The starting design is a 93-residue helical minibinder that lays three of its helices against a DUF4440 domain-containing protein from Chloroflexota. Structures here are computed rather than measured, as is every verdict on whether a mutation strengthens, weakens or maintains binding.

Target, possibly one domain of the protein: MNRRHSRQNATFWLARLNCDVAALVRLMADEAVQINSVGRVVSKAEVIASFDSSERHWDETHSNDFRVRVYDETTVVIGPWQARGVNTGQTFEYSARYLSVWIWRDGRWQMTVDQSTDIT

Starting binder: MSERELDVEELVEEFEEMADEADFEDPEDILELVERFEEIAARLSENYNKKTRLKYFARLFRLFFRVVSPFFRLDFSHFDLFGDGRLDRDEED

The predicted pose of the binder on its target:
Amino acid sequence: MNRRHSRQNATFWLARLNCDVAALVRLMADEAVQINSVGRVVSKAEVIASFDSSERHWDETHSNDFRVRVYDETTVVIGPWQARGVNTGQTFEYSARYLSVWIWRDGRWQMTVDQSTDIT
Amino acid sequence: MSERELDVEELVEEFEEMADEADFEDPEDILELVERFEEIAARLSENYNKKTRLKYFARLFRLFFRVVSPFFRLDFSHFDLFGDGRLDRDEED
Repeated sequence: MNRRHSRQNATFWLARLNCDVAALVRLMADEAVQINSVGRVVSKAEVIASFDSSERHWDETHSNDFRVRVYDETTVVIGPWQARGVNTGQTFEYSARYLSVWIWRDGRWQMTVDQSTDIT
Repeated sequence: MSERELDVEELVEEFEEMADEADFEDPEDILELVERFEEIAARLSENYNKKTRLKYFARLFRLFFRVVSPFFRLDFSHFDLFGDGRLDRDEED
């Protein structure tokens, strides 16, 4: 991908945080759960609450080679995910393979289950 | 290919262009992409037979996740980071 990256500042990251929360609220089913890398089951409300600071953001992410399987009103997405980010001034890198399950309900696709497994 | 499959092809191609042109300097670009994704999915669900829906949903999801999956996964609870320095990374020997 040959896209230029813009310089980003604190105002940008706060606005990005608000948009990411809005997108998650829209895309996640109310009963949705995520299973994090240590096996903890987190609710939609807990996922949304974890977006609590513009000082936590991903600077670079890559996700390609998705496998998508559509089973009528259920869709499964499996793919790699790589990212570099910042958490309260500390940089870190993360690599995982995720599985995401979506259902068609109330006129839209909603994510109901999501899990990631770390790749080391 | 039926005339209706050609119409769907155009919708999905336009979505691909929108996704490729998304400007991360405008943080609302993700919400616009989500809205368009949902609009196309609704049209596919309501206006096309099952075979066509399954074919184009798979492509639509792939395009959607190529661009927005990073933002969908920006919650830090995924990393079990609580501000005390704990990392979920396995310390291999």

The binder's helix 2 runs along the target's helical residues from Ala15 to Leu27 and reaches its Trp104 and Trp109. Helix 3 faces the target's strands, and helix 4 lies near the target's Trp58 and Tyr94. Each variant mutates the binder and is compared with the best design so far.

The first variant changes arginine 66 to tyrosine in helix 3, where the arginine rests on the target's Phe66. The score is essentially unchanged. Tyrosine keeps that contact in a shifted pose, suggesting that a ring serves no better than arginine's long chain.

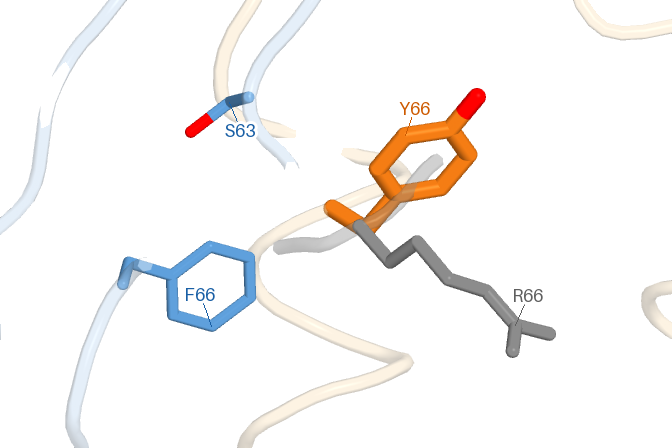
Arginine 66 to tyrosine beside the target's Ser63 and Phe66, with the old side chain gray, the new one orange and target residues blue. Here and below, any dashes link polar atoms that lie close in one sampled model; the discussion ignores those that don't recur across predictions.

Next comes leucine 31 to serine, at a helix 2 position nestled against the target's Cys19, Ala22 and Ala23. This variant is inferior by the score. Serine makes no lasting contact, the binder moves, and its Glu35 loses a salt bridge to the target's Arg26. A small polar group probably cannot cover this nonpolar patch.

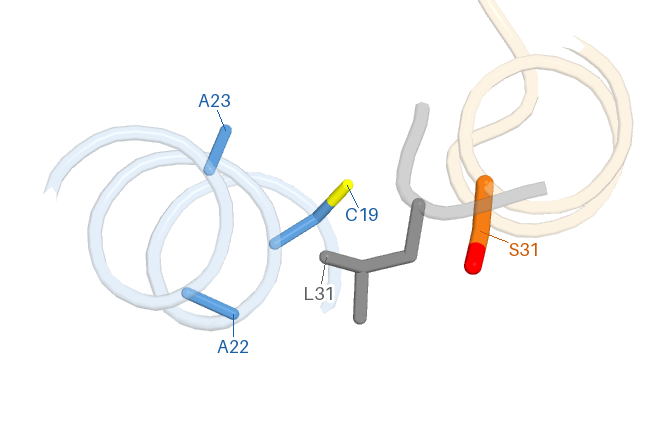
Leucine 31 to serine, with the target's Cys19, Ala22 and Ala23.

Farther along helix 2, the mutation alanine 41 to valine replaces a methyl group touching the target's Trp104. The two designs score about level. Valine also reaches the target's Trp109, but the pose adjusts and other contacts lapse, perhaps cancelling the gain.

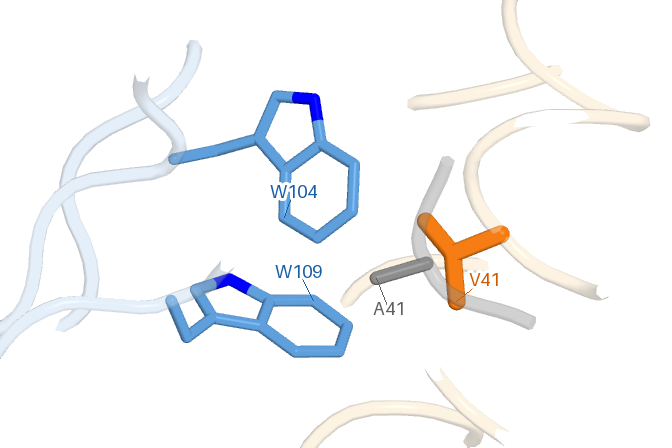
Alanine 41 to valine, with the target's Trp104 and Trp109.

Proline 70 to glutamine alters a residue late in helix 3 that sits against the target's Thr61. By the score this variant is superior, and it becomes the best design so far. Glutamine only grazes that threonine, while the binder resettles and its Pro27 gains the target's Phe12. The benefit may lie in the backbone, since proline lacks the amide hydrogen that a regular helix uses.

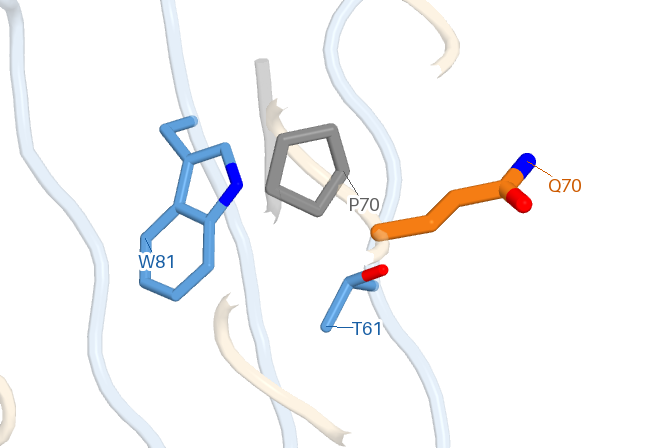
Proline 70 to glutamine, with the target's Thr61 and Trp81.

In helix 4, phenylalanine 76 to leucine removes a ring that now lies on the target's Leu24. The result is inferior by the score. Leucine lands instead by the target's Ser50 and Arg56, and the rearrangement brings the binder's Asp75 near the target's Asp118. Those like charges may contribute to the decline.

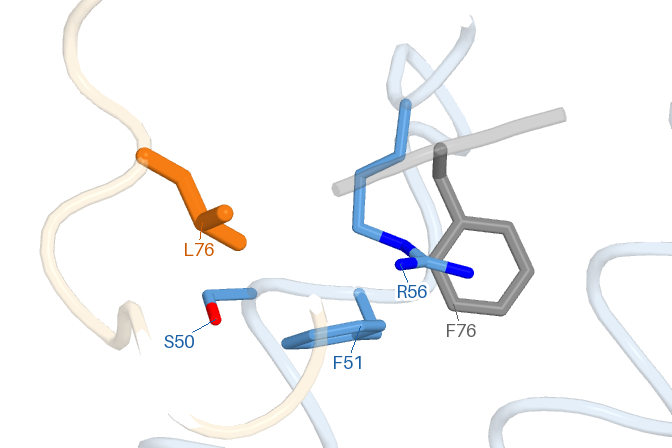
Phenylalanine 76 to leucine, with the old binder laid onto the new pose near the target's Ser50, Phe51 and Arg56.

Two helix 3 mutations come together: phenylalanine 57 to threonine and serine 69 to arginine. The phenylalanine touches the target's Val70 and Trp109, and the serine has a backbone hydrogen bond with the target's Trp81. The pair proves superior by the score, and both are carried forward. Thr57 keeps the ring's partners. Arg69 lies along the target's Trp81 and Tyr98, forms a salt bridge with its Asp114 and hydrogen bonds to its Ser116, a site the binder's Arg73 held at the start. A long chain with a positive tip suits aromatic rings beside an acid, although neither mutation is tested alone.

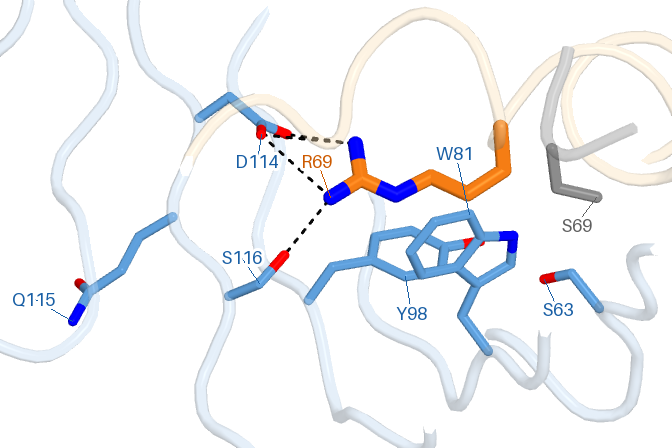
Serine 69 to arginine, with target residues including Trp81, Tyr98, Asp114 and Ser116.

Alanine 58 to tyrosine enlarges a helix 3 residue that just brushes the target's Val68 and Val70. The score hardly moves. Tyrosine settles on both valines, but the binder's Leu54 leaves the target's Val70, so this may be a trade of contacts.

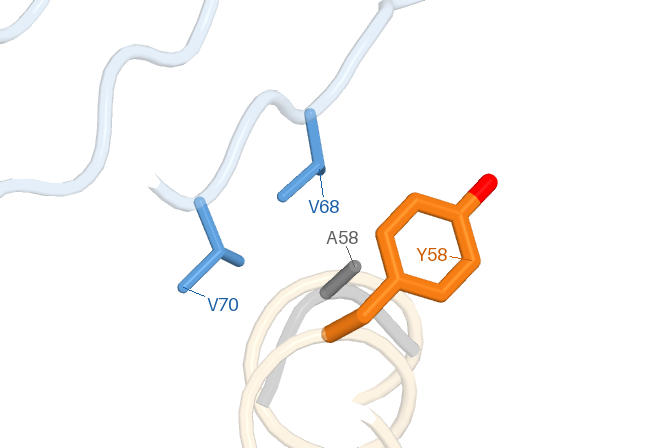
Alanine 58 to tyrosine, with the target's Val68 and Val70.

The next variant combines phenylalanine 65 to aspartate with leucine 87 to isoleucine. The helix 3 phenylalanine sits among the target's Phe66, Val77, Tyr98, Ser100 and Trp102, while the loop leucine has no regular partner. The score marks this combination as inferior. Asp65 retains only the target's Phe66, the binder's Arg69 loses its salt bridge, and Ile87 scarcely reaches the target. Putting a charge in a largely hydrophobic pocket is the likelier cause, though it is not isolated.

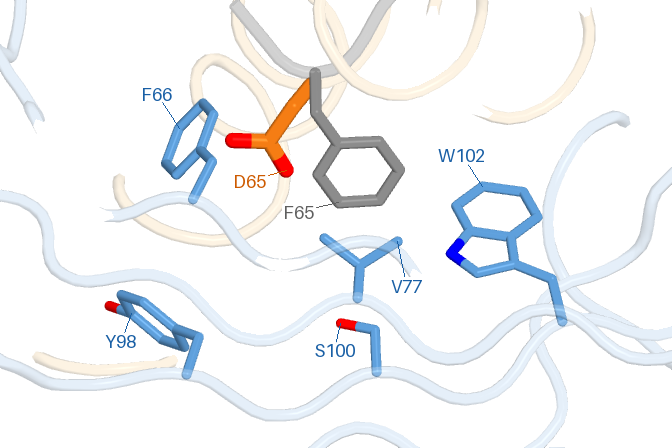
Phenylalanine 65 to aspartate, with the target's Phe66, Val77, Tyr98, Ser100 and Trp102.

In helix 4, leucine 74 to methionine accompanies aspartate 80 to asparagine. The leucine touches the target's Leu24 and has a backbone hydrogen bond with its Gln34, while the aspartate holds no stable contact. The variant ties by the score. Met74 merely skims the target's Gln34 and Arg56, and Asn80 stays free, so the leucine's contacts appear dispensable.

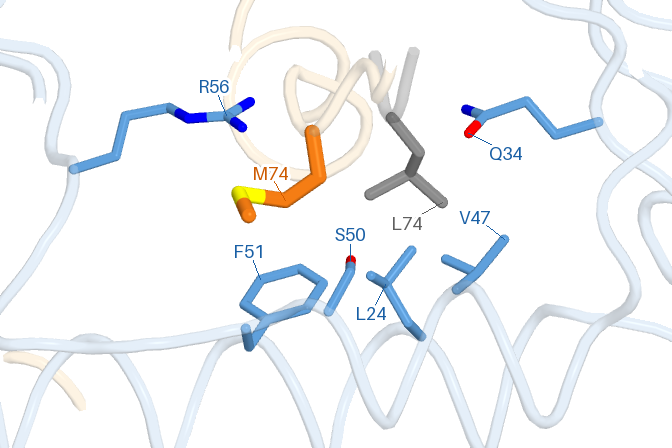
Leucine 74 to methionine, with target residues including Leu24, Gln34 and Arg56.

Leucine 81 to methionine changes a helix 4 residue that is now without a consistent partner. The score stays about where it was. Methionine finds none either, which plausibly explains the indifference.

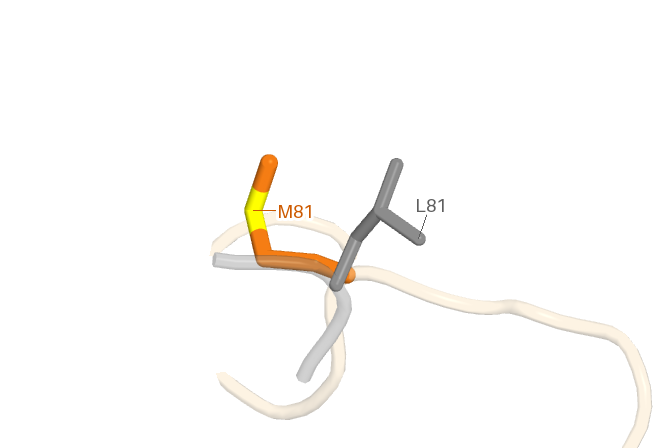
Leucine 81 to methionine, with no target residue near enough to draw.

Aspartate 23 to glutamate, in the loop before helix 2, is paired with aspartate 80 to alanine. Neither aspartate reliably meets the target. By the score, the variant is equivalent. Both replacements remain unengaged, and the binder's Pro27 slips off the target's Cys19 at no evident cost.

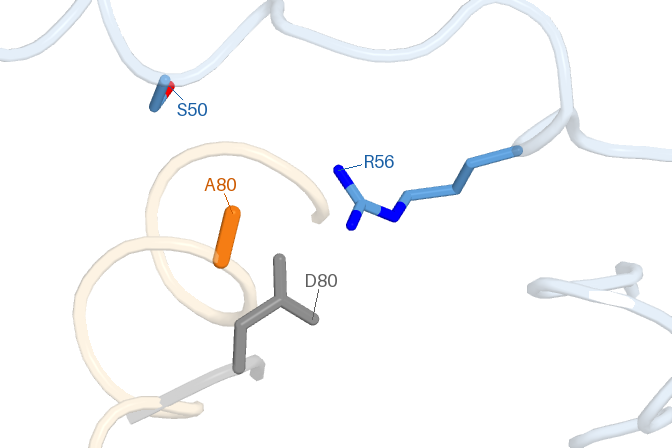
Aspartate 80 to alanine, with the old binder laid onto the new pose near the target's Ser50 and Arg56.

Alanine 41 to glycine removes the methyl group that rests on the target's Trp104. No real difference shows in the score. Glycine has only slight contact with the target's Trp104 and Trp109, and a few contacts form elsewhere. With valine also tolerated, this position seems permissive toward small residues.

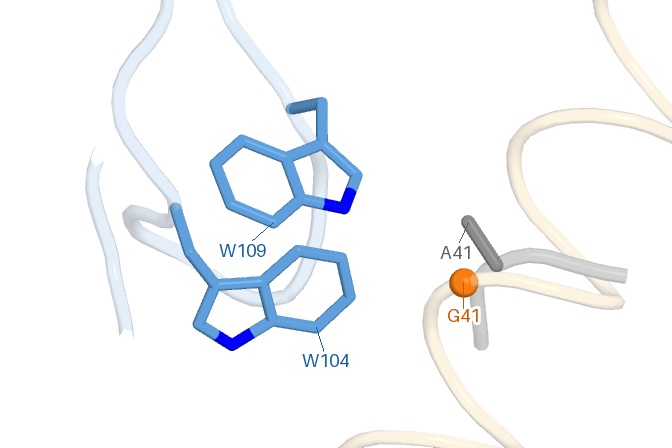
Alanine 41 to glycine, with the target's Trp104 and Trp109.

Leucine 74 to methionine returns, now with histidine 78 to tyrosine. The leucine contacts the target's Leu24 and Gln34, and the histidine, also in helix 4, grazes its Ser37. The score is comparable. Tyr78 leans on the target's Tyr94 and Met74 brushes its Trp58, but the new aromatic pairing brings no apparent net benefit.

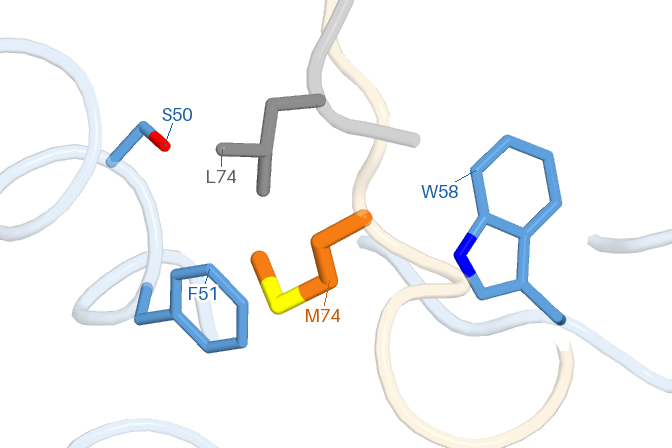
Leucine 74 to methionine, with the old binder laid onto the new pose near the target's Ser50, Phe51 and Trp58.

Lysine 50 to arginine in helix 3 comes with phenylalanine 79 to leucine in helix 4. The lysine only just reaches the target's Asp72, and the phenylalanine has no fixed partner. This pair is on a par by the score. Arg50 makes a salt bridge with that aspartate, and Leu79 skims the target's Arg56. Salt bridges at an interface's edge compete with water, which may be why little changes.

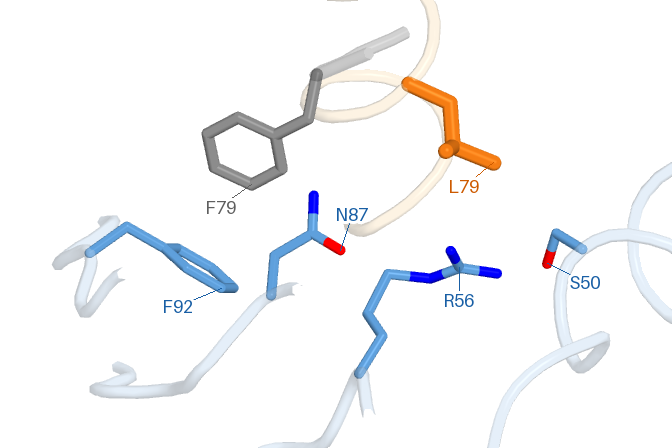
Phenylalanine 79 to leucine, with the target's Ser50, Arg56, Asn87 and Phe92.

Phenylalanine 61 to histidine is tried with phenylalanine 76 to methionine. The first ring, in helix 3, lies among the target's Val68, Thr75, Trp102 and Trp109, while the second no longer has a steady contact. Together they are inferior by the score. The pose moves, His61 loses the target's Trp102, and Met76 meets its Ser50. A smaller, more polar ring may suit this pocket poorly, but either mutation could contribute.

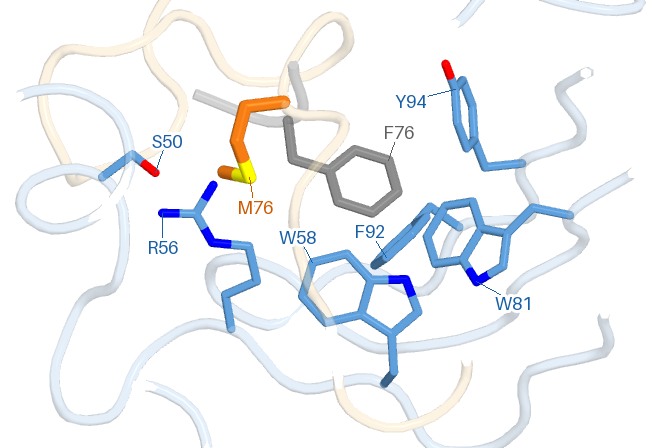
Phenylalanine 76 to methionine, with target residues including Ser50, Arg56 and Trp58.

Aspartate 75 to leucine and phenylalanine 76 to glutamate alter neighbors in helix 4. The aspartate lightly touches the target's Gln34, Tyr94 and Ser116, and the phenylalanine is unengaged. The score holds roughly steady. In a shifted pose, Leu75 grazes the target's Ser50 and Glu76 its Trp81, Tyr94 and Ser116. Evidently position 76 need not be aromatic, at least alongside Leu75.

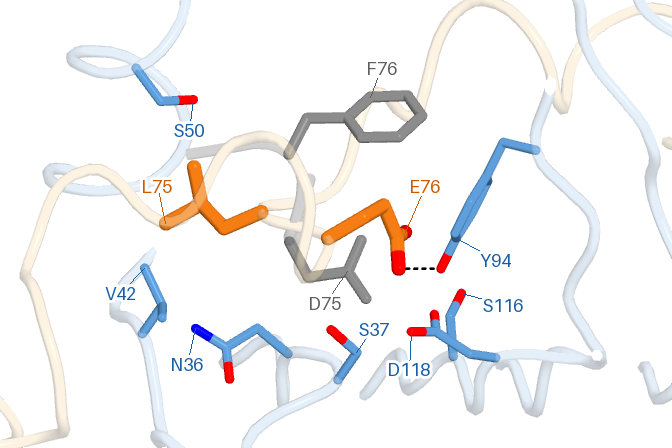
Aspartate 75 to leucine and phenylalanine 76 to glutamate, with target residues including Ser50, Tyr94 and Ser116.

Another variant joins arginine 66 to tryptophan with phenylalanine 76 to leucine. The arginine rests on the target's Phe66, and the phenylalanine has no regular partner. It comes out inferior by the score. Trp66 keeps the arginine's contact and Leu76 makes none, while the binder shifts and its Pro27 leaves the target's Arg16. Leu76 was also unfavorable earlier, but these contacts do not clearly explain the decline.

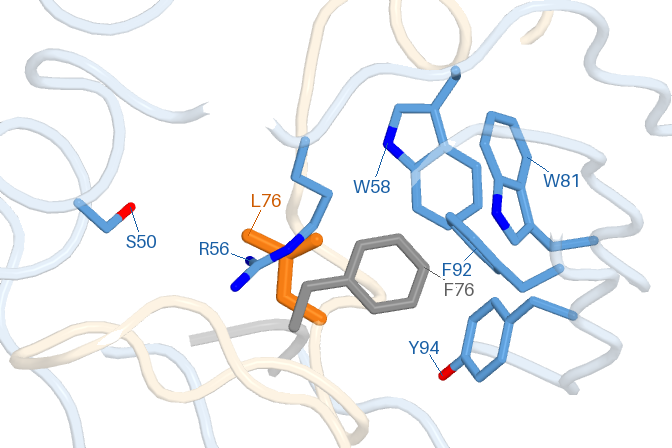
Phenylalanine 76 to leucine, with target residues including Trp58, Trp81 and Tyr94.

Glutamate 38 to aspartate shortens a helix 2 side chain that lies against the target's Arg26 and forms a salt bridge with it. The score is much the same. Aspartate gives up the packing but keeps the bridge, so either acid seems to serve.

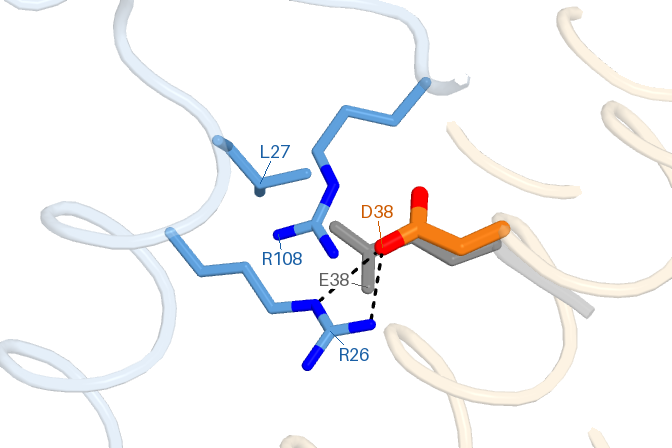
Glutamate 38 to aspartate, with the target's Arg26, Leu27 and Arg108.

Phenylalanine 61 to valine is combined with aspartate 88 to phenylalanine. The original ring touches the target's Val68, Thr75, Trp102 and Trp109, whereas the loop aspartate has no stable contact. By the score, this variant is far inferior. Val61 reaches only the target's Val68, Phe88 finds no partner, and the pose shifts. An underfilled pocket is the probable cause, consistent with the histidine variant, although both carry a second mutation.

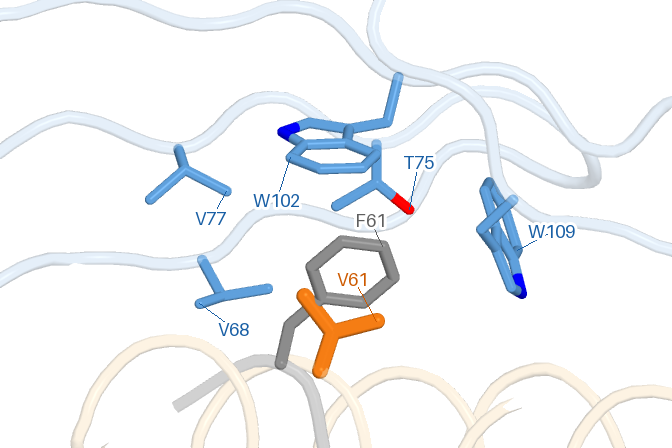
Phenylalanine 61 to valine, with the target's Val68, Thr75, Val77, Trp102 and Trp109.

The best design overall carries proline 70 to glutamine, phenylalanine 57 to threonine and serine 69 to arginine. It is far superior to the start by the score, and its interface is predicted with confidence.

Final binder: MSERELDVEELVEEFEEMADEADFEDPEDILELVERFEEIAARLSENYNKKTRLKYTARLFRLFFRVVRQFFRLDFSHFDLFGDGRLDRDEED

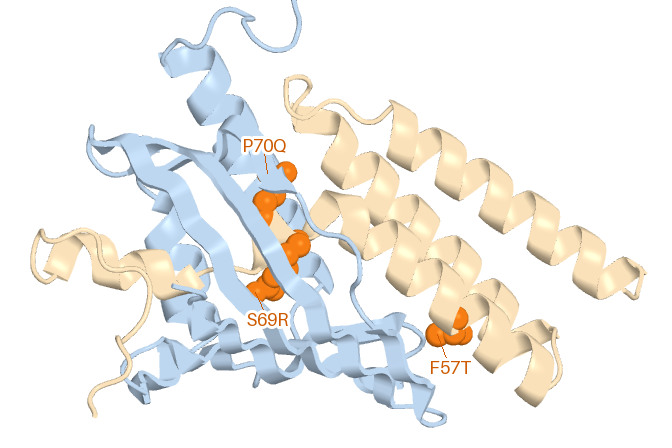
The final complex, with the target pale blue, the binder pale orange and side chains that differ from the start as orange spheres.

Against this target, the predictions favor an interface carried by the binder's helices 2 and 3. They favor large hydrophobic rings at positions 61 and 65, on either side of the target's Trp102, and a nonpolar side chain such as leucine at 31, over the target's Cys19, Ala22 and Ala23. Arginine at 69, adopted together with threonine at 57, complements the target's Trp81, Tyr98 and Asp114. Glutamine is preferred to proline at 70, and either acid at 38 can pair with the target's Arg26.

Extra contacts at binder positions 41, 50, 58 and 78 bring no clear predicted gain, and much of helix 4 tolerates change. The predictions argue against a small polar residue at 31 and leucine at 76. On the evidence of paired mutations, they also disfavor a negative charge at 65 and a smaller or more polar side chain at 61.